# Substitutions in a minibinder against UPF0102 protein JJ950_11425

The target was UPF0102 protein JJ950_11425 from Hyphomicrobiales.

Target sequence: MADRQKAYRTGLQAEEIAARFLRSLGLEEIDRRARMAGGEIDLVVEDAETLVFVEVKARARLSDGVEAVSARQQSRIRAGLRAWLAAHDEDGARMASQNVRCDVVVVAPGHDPLHIPNAFSAAEDGGF

Starting minibinder: MKRRVVVEGRGDAAAAARRIMEKLGVDKERALDLLAEALHRAQRERVDPENTRSQNGNAPFRLEVEV

The two are predicted to dock like this:
């Protein structure tokens, strides 16, 4: 019980830390913990040119978070981002004007967040 | 005295870790430590984040690994 509550609260703190860090880079949060077919997307952020789907990894060490996202997890995230776009991109305006990418942000105690832009392709054949 | 070694290749974080293992003769755990340190150091040293991106799929990467 306590361990699950601590993990849940740590995940919430990590997402807030990641969102603040990304905002400092000019990427404004537009959705958080978005429930989609196939799963939940941790953060959706954007600037004028780029729509970014972000996986937030809360880890004890930064090195634990830089390991590549598995093919199954990439597939799940890609399904989620497609569902998100279907729900939030009227007339395809975002797809016409913004690049779409998938990033990872690693949050570890005692460290500023590590941002891994383009951690894997938003397109199905990007691989790992 | 620490030194920086340039590690180049193509691919994602797994590819970068493998290249570090090959070039420096270290195991996977050590390679991931070095990768995280290299990425984090590059992030701190830049004004613009574009120069330190971890690459998708077949994109090229150039890392400065400190040993």
């Amino acid at each position: 019980m306590a361990d699950r509550q601590k993990a849940y609260r740590t995940g919430l703190q990590a997402e807030e830390i990641a969102a603040r860090f990304l905002r400092s880079l000019g990427l404004e949060e537009i959705d958080r913990r978005a429930r989609m077919a196939g799963g939940e997307i941790d953060l959706v952020v954007e600037d004028a040119e780029t729509l970014v789907f972000v996986e937030v990894k809360a880890r004890a060490r930064l090195s634990d978070g830089v390991e590549a996202v598995s093919a199954r997890q990439q597939s799940r995230i890609r399904a989620g981002l497609r569902a998100w776009l279907a729900a939030h991109d009227e007339d395809g305006a975002r797809m016409a004007s913004q690049n779409v990418r998938c990033d990872v942000v690693v949050v570890a105690p005692g460290h500023d967040p590590l941002h891994i832009p383009n951690a894997f392709s938003a397109a199905e054949d990007g691989g790992f | 005295m620490k030194r920086r070694v340039v590690v180049e290749g193509r691919g994602d974080a797994a590819a970068a870790a493998r290249r570090i293992m090959e070039k420096l003769g270290v195991d996977k755990e050590r390679a991931l430590d070095l990768l995280a340190e290299a990425l984090h150091r590059a992030q701190r040293e830049r004004v613009d984040p574009e120069n330190t991106r971890s690459q998708n799929g077949n994109a090229p990467f150039r890392l400065e690994v400190e040993v």

All structures and binding outcomes here were computed, and none was measured.

## A13S and H40Y

The binder's Ala13, in helix 1, grazed target Val66 and Ala68. Its His40, in helix 2, lay against target Leu62, Asp112 and Leu114 and hydrogen-bonded to the Asp112 backbone.

This candidate was predicted to bind more tightly than the starting design and became the running best. In a shifted pose, Ser13 remained peripheral, while Tyr40 kept the histidine's contacts and added target His111. The larger ring may have filled the site better, though neither substitution was tested alone.

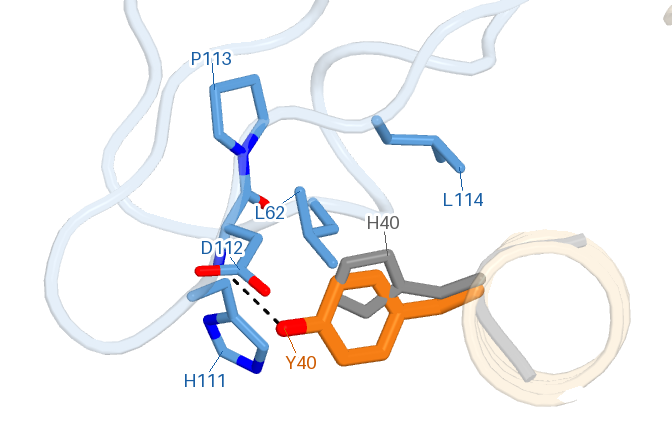
H40Y beside target Leu62, His111, Asp112 and Leu114, with the old side chain gray, the new one orange and target residues blue. Throughout, dashed lines are the polar contacts of just the one model drawn; only those that persist from model to model count as bonds in the text.

## L32Y

Binder Leu32, in helix 2, rested on target Val66 and Glu67.

The variant seemed, by prediction, to bind about as strongly as the running best, so leucine stayed. Tyrosine covered the same residues, apparently gaining little from its extra bulk, and binder Lys28 lost its salt bridge to target Glu67.

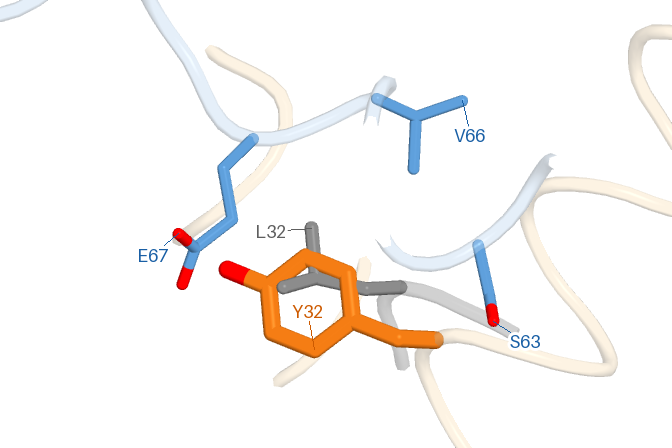
L32Y near target Ser63, Val66 and Glu67.

## Y40F and R44D

Both helix 2 residues engaged target Asp112: Tyr40 hydrogen-bonded to its backbone and Arg44 formed a salt bridge with it.

Predicted affinity fell relative to the running best, and the pair was dropped. Phe40 lost the hydrogen bond and the contact with target His111, while Asp44 found no lasting partner. Removing a hydroxyl and putting negative charge near an aspartate could both have contributed.

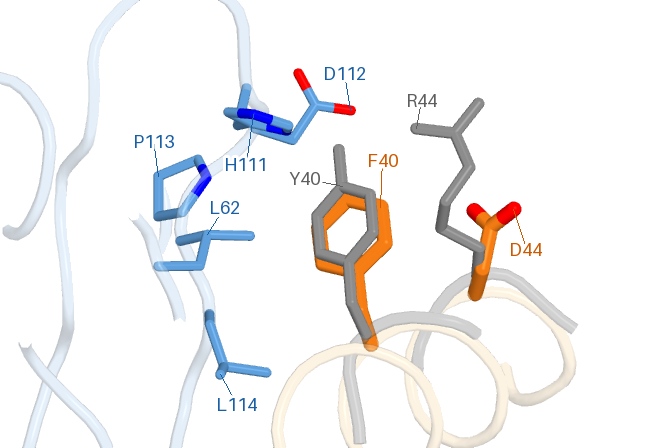
Y40F and R44D around target Leu62, His111, Asp112 and Leu114.

## L35F, R44P and N58D

In binder helix 2, Leu35 touched target Val66 and Arg44 paired with target Asp112. Loop residue Asn58 had no consistent contact.

The candidate was modelled as far looser than the running best and was discarded. No reliable pose emerged, leaving the cause uncertain. Proline can disrupt a helix, and phenylalanine may have crowded Val66.

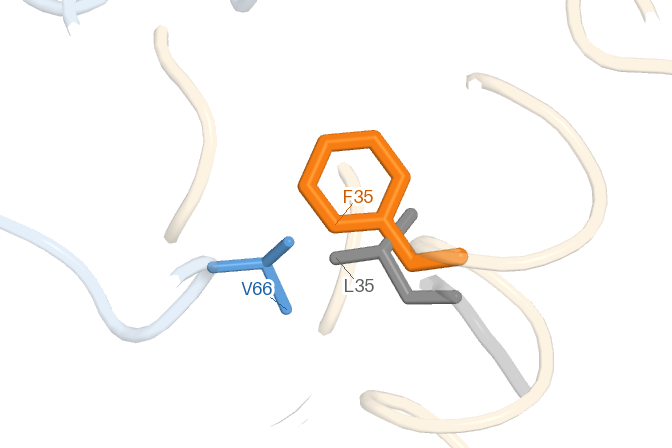
L35F beside target Val66.

## Q55L

Gln55, in a binder loop, only brushed target Arg101 and Asn118.

The variant was predicted to bind more strongly than the running best and replaced it. The pose shifted, with Leu55 lightly touching target Pro117, Asn118 and Ala119. Binder Ser13 and Asn56 gained hydrogen bonds to the backbones of target Ala68 and Asn118, respectively. The benefit may have come from this resettling, since leucine itself made little contact.

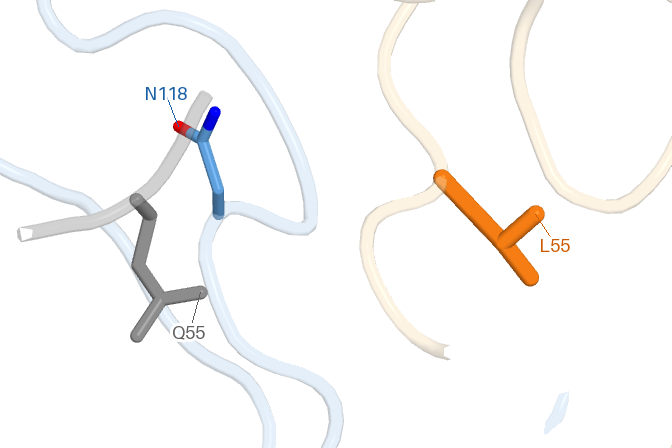
Q55L near target Asn118, with the old binder laid onto the new pose.

## D12E, L39V and R53K

Binder loop residue Asp12 skimmed target Ala68, and Leu39 in helix 2 sat against target Leu114 and Ile116. Loop residue Arg53 touched target Pro117 and hydrogen-bonded to the His115 backbone.

Computed affinity dropped far below the running best, and none was kept. The complex could not be placed with confidence. A shorter, beta-branched Val39 might have weakened hydrophobic packing, but its effect was not isolated.

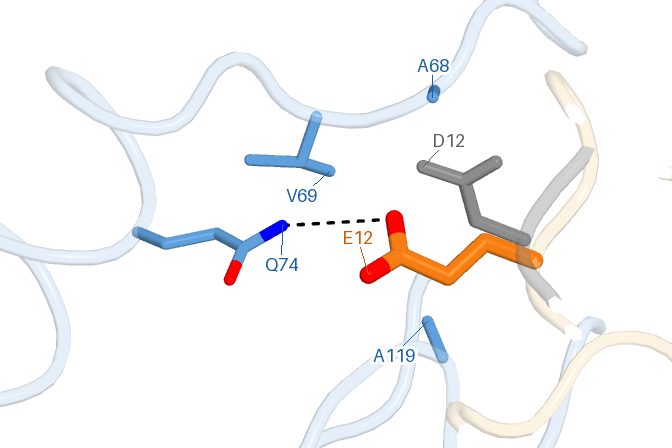
D12E near target Ala68, Val69, Gln74 and Ala119.

## L32Y, R53L and S54M

Binder Leu32 contacted target Glu67. In the loop, Arg53 touched target Pro117 and bonded to the His115 backbone, while Ser54 hydrogen-bonded to the backbone of target Asn118.

This candidate was predicted to be tighter and became the running best. Tyr32 covered target Val66 and Glu67, Leu53 grazed target Ile116, and Met54 lay against target Ala119 and Phe120. Binder Leu55 now reached target Val66 and Val104. Hydrophobic burial plausibly outweighed the lost hydrogen bonds. L32Y had been neutral earlier, which pointed toward the loop pair without separating them.

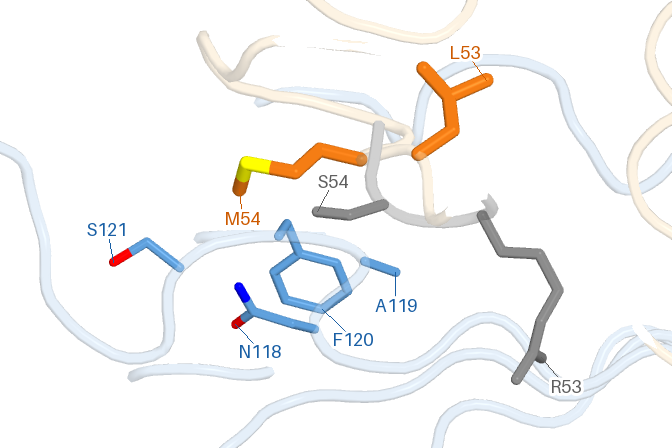
S54M and R53L near target Asn118, Ala119, Phe120 and Ser121, with the old binder laid onto the new pose.

## L55K

Binder Leu55 nestled among target Val66, Val104, Ile116 and Ala119, sharing a backbone hydrogen bond with Ala119.

The variant appeared in the model to bind far less strongly than the running best and was rejected. The pose moved, leaving Lys55 barely in reach of target Asn99 and Val100, and binder Met54 and Asn56 lost contacts too. The greasy pocket probably could not accommodate a charge.

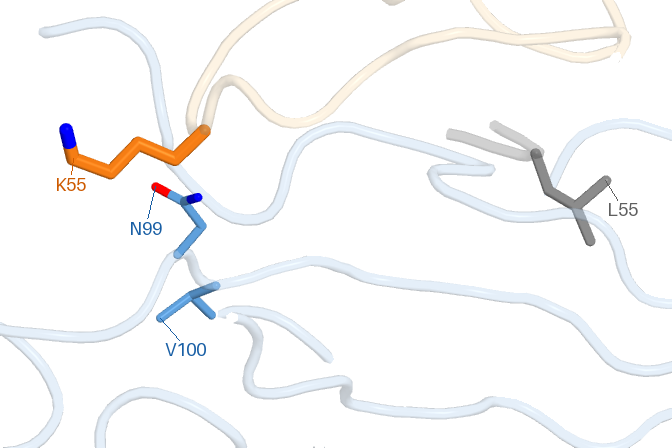
L55K near target Asn99 and Val100, with the old binder laid onto the new pose.

## N51S

Binder loop residue Asn51 had no steady partner on the target.

Predicted affinity stayed level with the running best, and asparagine was retained. Serine made no lasting contact either, suggesting that this position contributed little.

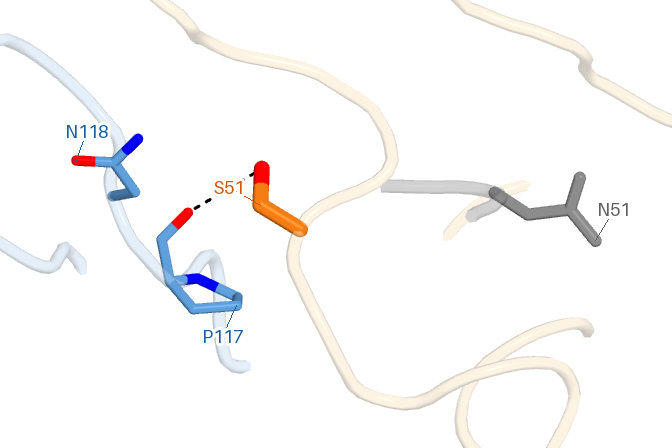
N51S near target Pro117 and Asn118, with the old binder laid onto the new pose.

## L39I

Leu39, in binder helix 2, leaned on target Leu114.

The candidate was computed to be looser than the running best and was set aside. Ile39 still touched Leu114, and binder Asn56 even gained target Phe120, so the contacts did not explain the loss. Beta branching may have suited the helix less well.

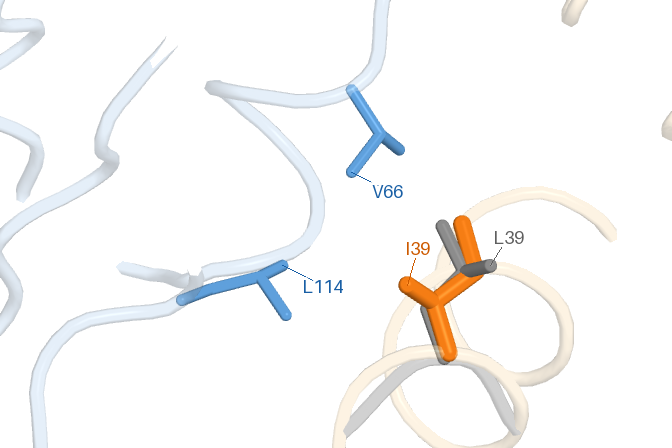
L39I beside target Val66 and Leu114.

## Y32R, Y40F and L53I

Binder Tyr32 covered target Val66 and Glu67. Tyr40 touched target Leu62, His111 and Asp112, bonding to the Asp112 backbone, and Leu53 brushed target Ile116.

The variant was predicted to bind much more weakly than the running best and was dropped. Arg32 only grazed target Ser63 and Val66, and Ile53 skimmed target Pro117. Phe40 again lost the hydrogen bond and His111, while binder Ala36 and Leu55 left target Val66. The repetition suggested a role for the Tyr40 hydroxyl, without proving it.

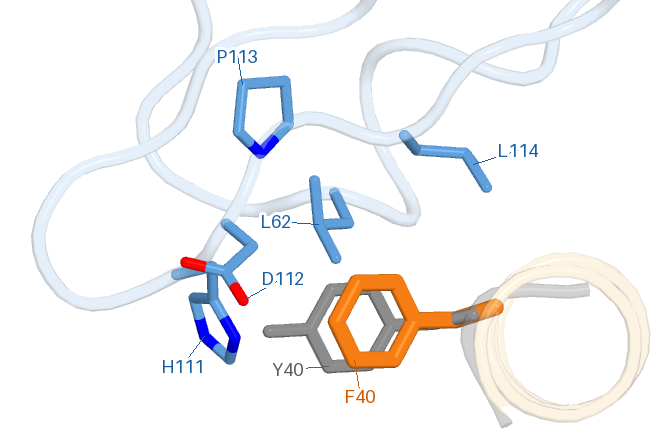
Y40F among target Leu62, His111, Asp112 and Leu114.

## L39I, Y40K and L55P

Binder Leu39 met target Leu114, Tyr40 held the site around target Asp112, and Leu55 filled the pocket by target Val104.

Modelled affinity fell steeply from the running best, which stood. In a shifted pose, Ile39 kept Leu114, Lys40 only hydrogen-bonded to target His111, and Pro55 had no stable contact. Proline lacks a backbone NH and lysine lacks a ring, so two anchors were probably compromised, on top of the already unfavorable L39I.

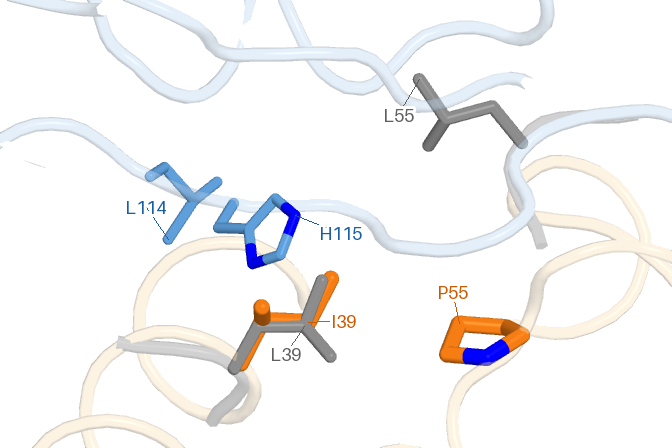
L55P and L39I near target Leu114 and His115, with the old binder laid onto the new pose.

## Y32F, D33L and L39N

Along binder helix 2, Tyr32 touched target Val66 and Glu67, and Leu39 touched target Leu114. Asp33 formed a salt bridge with target Arg61 and a hydrogen bond with target Ser63.

This candidate was predicted to be far looser than the running best and was not kept. Phe32 contacted target Val66 and Ala68, Leu33 lost both polar interactions, and Asn39 moved to target Pro117. Putting grease at a polar site and an amide at a greasy one probably hurt.

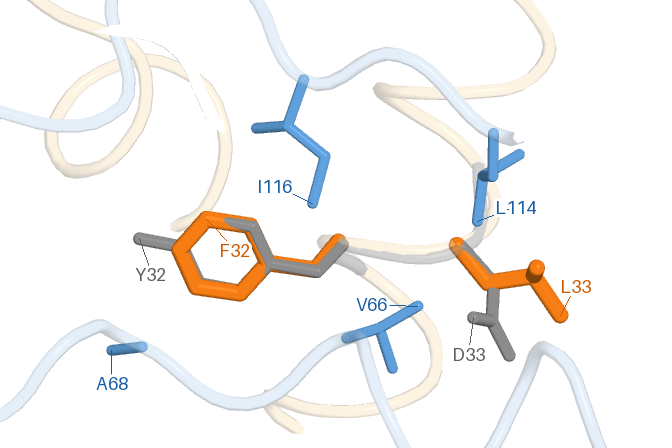
Y32F and D33L near target Val66, Ala68, Leu114 and Ile116, with the old binder laid onto the new pose.

## L53V

Binder loop residue Leu53 made only glancing contact with target Ile116.

The variant seemed to match the running best in predicted binding, and leucine stayed. Valine brushed the same residue, so size apparently mattered little here.

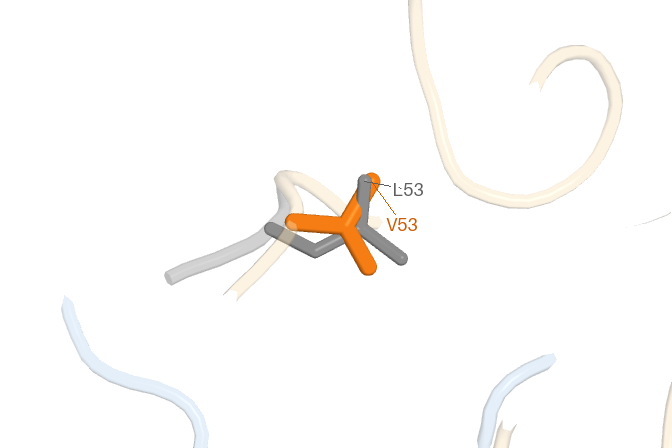
L53V, with no target residue close enough to be drawn.

## L35V

Leu35, in binder helix 2, pressed against target Val66.

Predicted affinity rose, making this the running best. Val35 scarcely reached Val66, while binder Gln43 gained contact with target Phe21. The smaller side chain may have let the helix settle more comfortably, consistent with the setback for the candidate containing bulky Phe35.

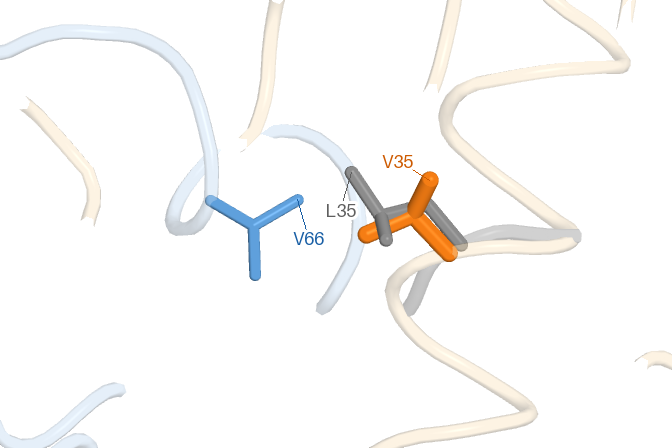
L35V beside target Val66.

## S13E

Ser13, in binder helix 1, hydrogen-bonded to the backbone of target Val66.

The candidate was modelled as much looser than the running best and was rejected. Glu13 touched target Val66, Glu67 and Ala68 and bonded to the Ala68 backbone, but binder Ala36, Gln43 and Met54 each lost a contact. A longer, negative side chain beside Glu67 may have unsettled the interface.

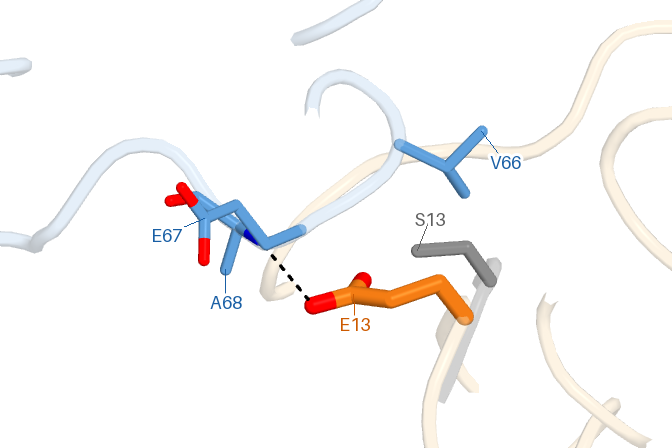
S13E against target Val66, Glu67 and Ala68.

## E29A

Glu29, in binder helix 2, formed a salt bridge with target Arg61.

The variant was predicted to bind about as strongly as the running best, so glutamate remained. Alanine made no persistent contact. The bridge was apparently dispensable, perhaps because binder Asp33 also paired with Arg61.

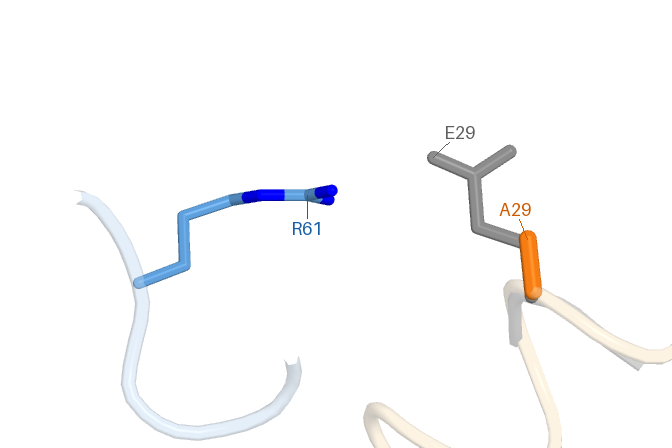
E29A near target Arg61.

## L55I

Binder Leu55 occupied the pocket formed by target Val66, Val104, Ile116 and Ala119.

Computed affinity fell far below the running best, and leucine was kept. Ile55 retained all those partners and the backbone hydrogen bond to Ala119, so lost contacts could not account for the drop. The pocket may have required leucine's particular shape as well as its hydrophobicity.

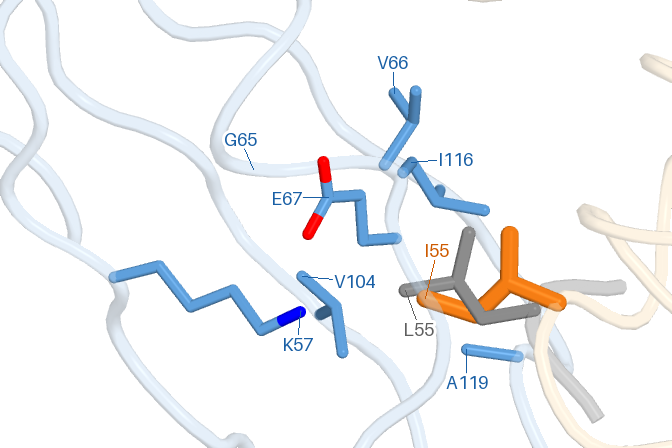
L55I among target Val66, Val104, Ile116 and Ala119.

## P49I

Binder loop residue Pro49 had no consistent target contact.

The candidate was predicted to be on par with the running best and was not adopted. Isoleucine found no partner either, suggesting a tolerant position.

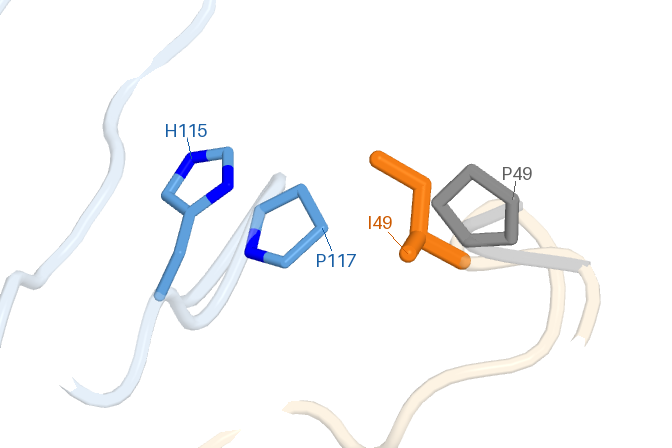
P49I near target His115 and Pro117.

## What the predictions favored

The best design overall carried A13S, L32Y, L35V, H40Y, R53L, S54M and Q55L. It was predicted to bind far better than the starting design, with a confidently modelled interface.

Final sequence: MKRRVVVEGRGDSAAAARRIMEKLGVDKERAYDLVAEALYRAQRERVDPENTLMLNGNAPFRLEVEV

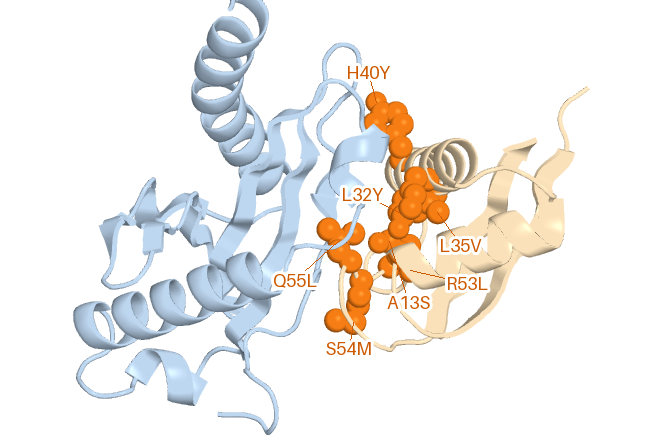
The final complex, with the target pale blue, the binder pale orange and side chains differing from the start as orange spheres.

In the binder's loop, the predictions favored leucine at 55 for the pocket of target Val66, Val104, Ile116 and Ala119. Beside it, Met54 covered target Phe120, and Asn56 hydrogen-bonded to the backbones of target Val69 and Ala119.

Along helix 2, they favored leucine at 39 against target Leu114 and valine over leucine at 35. Tyr40 by target Asp112 and Asp33 by target Arg61 and Ser63 also appeared useful, though they were only changed in combinations. Ala36 and Gln43 held contacts in both the starting and final designs but were never varied. In helix 1, a small serine at 13 suited the backbone of target Val66.

Binder positions 29, 49, 51 and 53 tolerated the single substitutions tried, and 32 accepted leucine or tyrosine. The predictions argued against glutamate at 13, lysine at 55, and isoleucine at either 39 or 55, even where it kept leucine's contacts.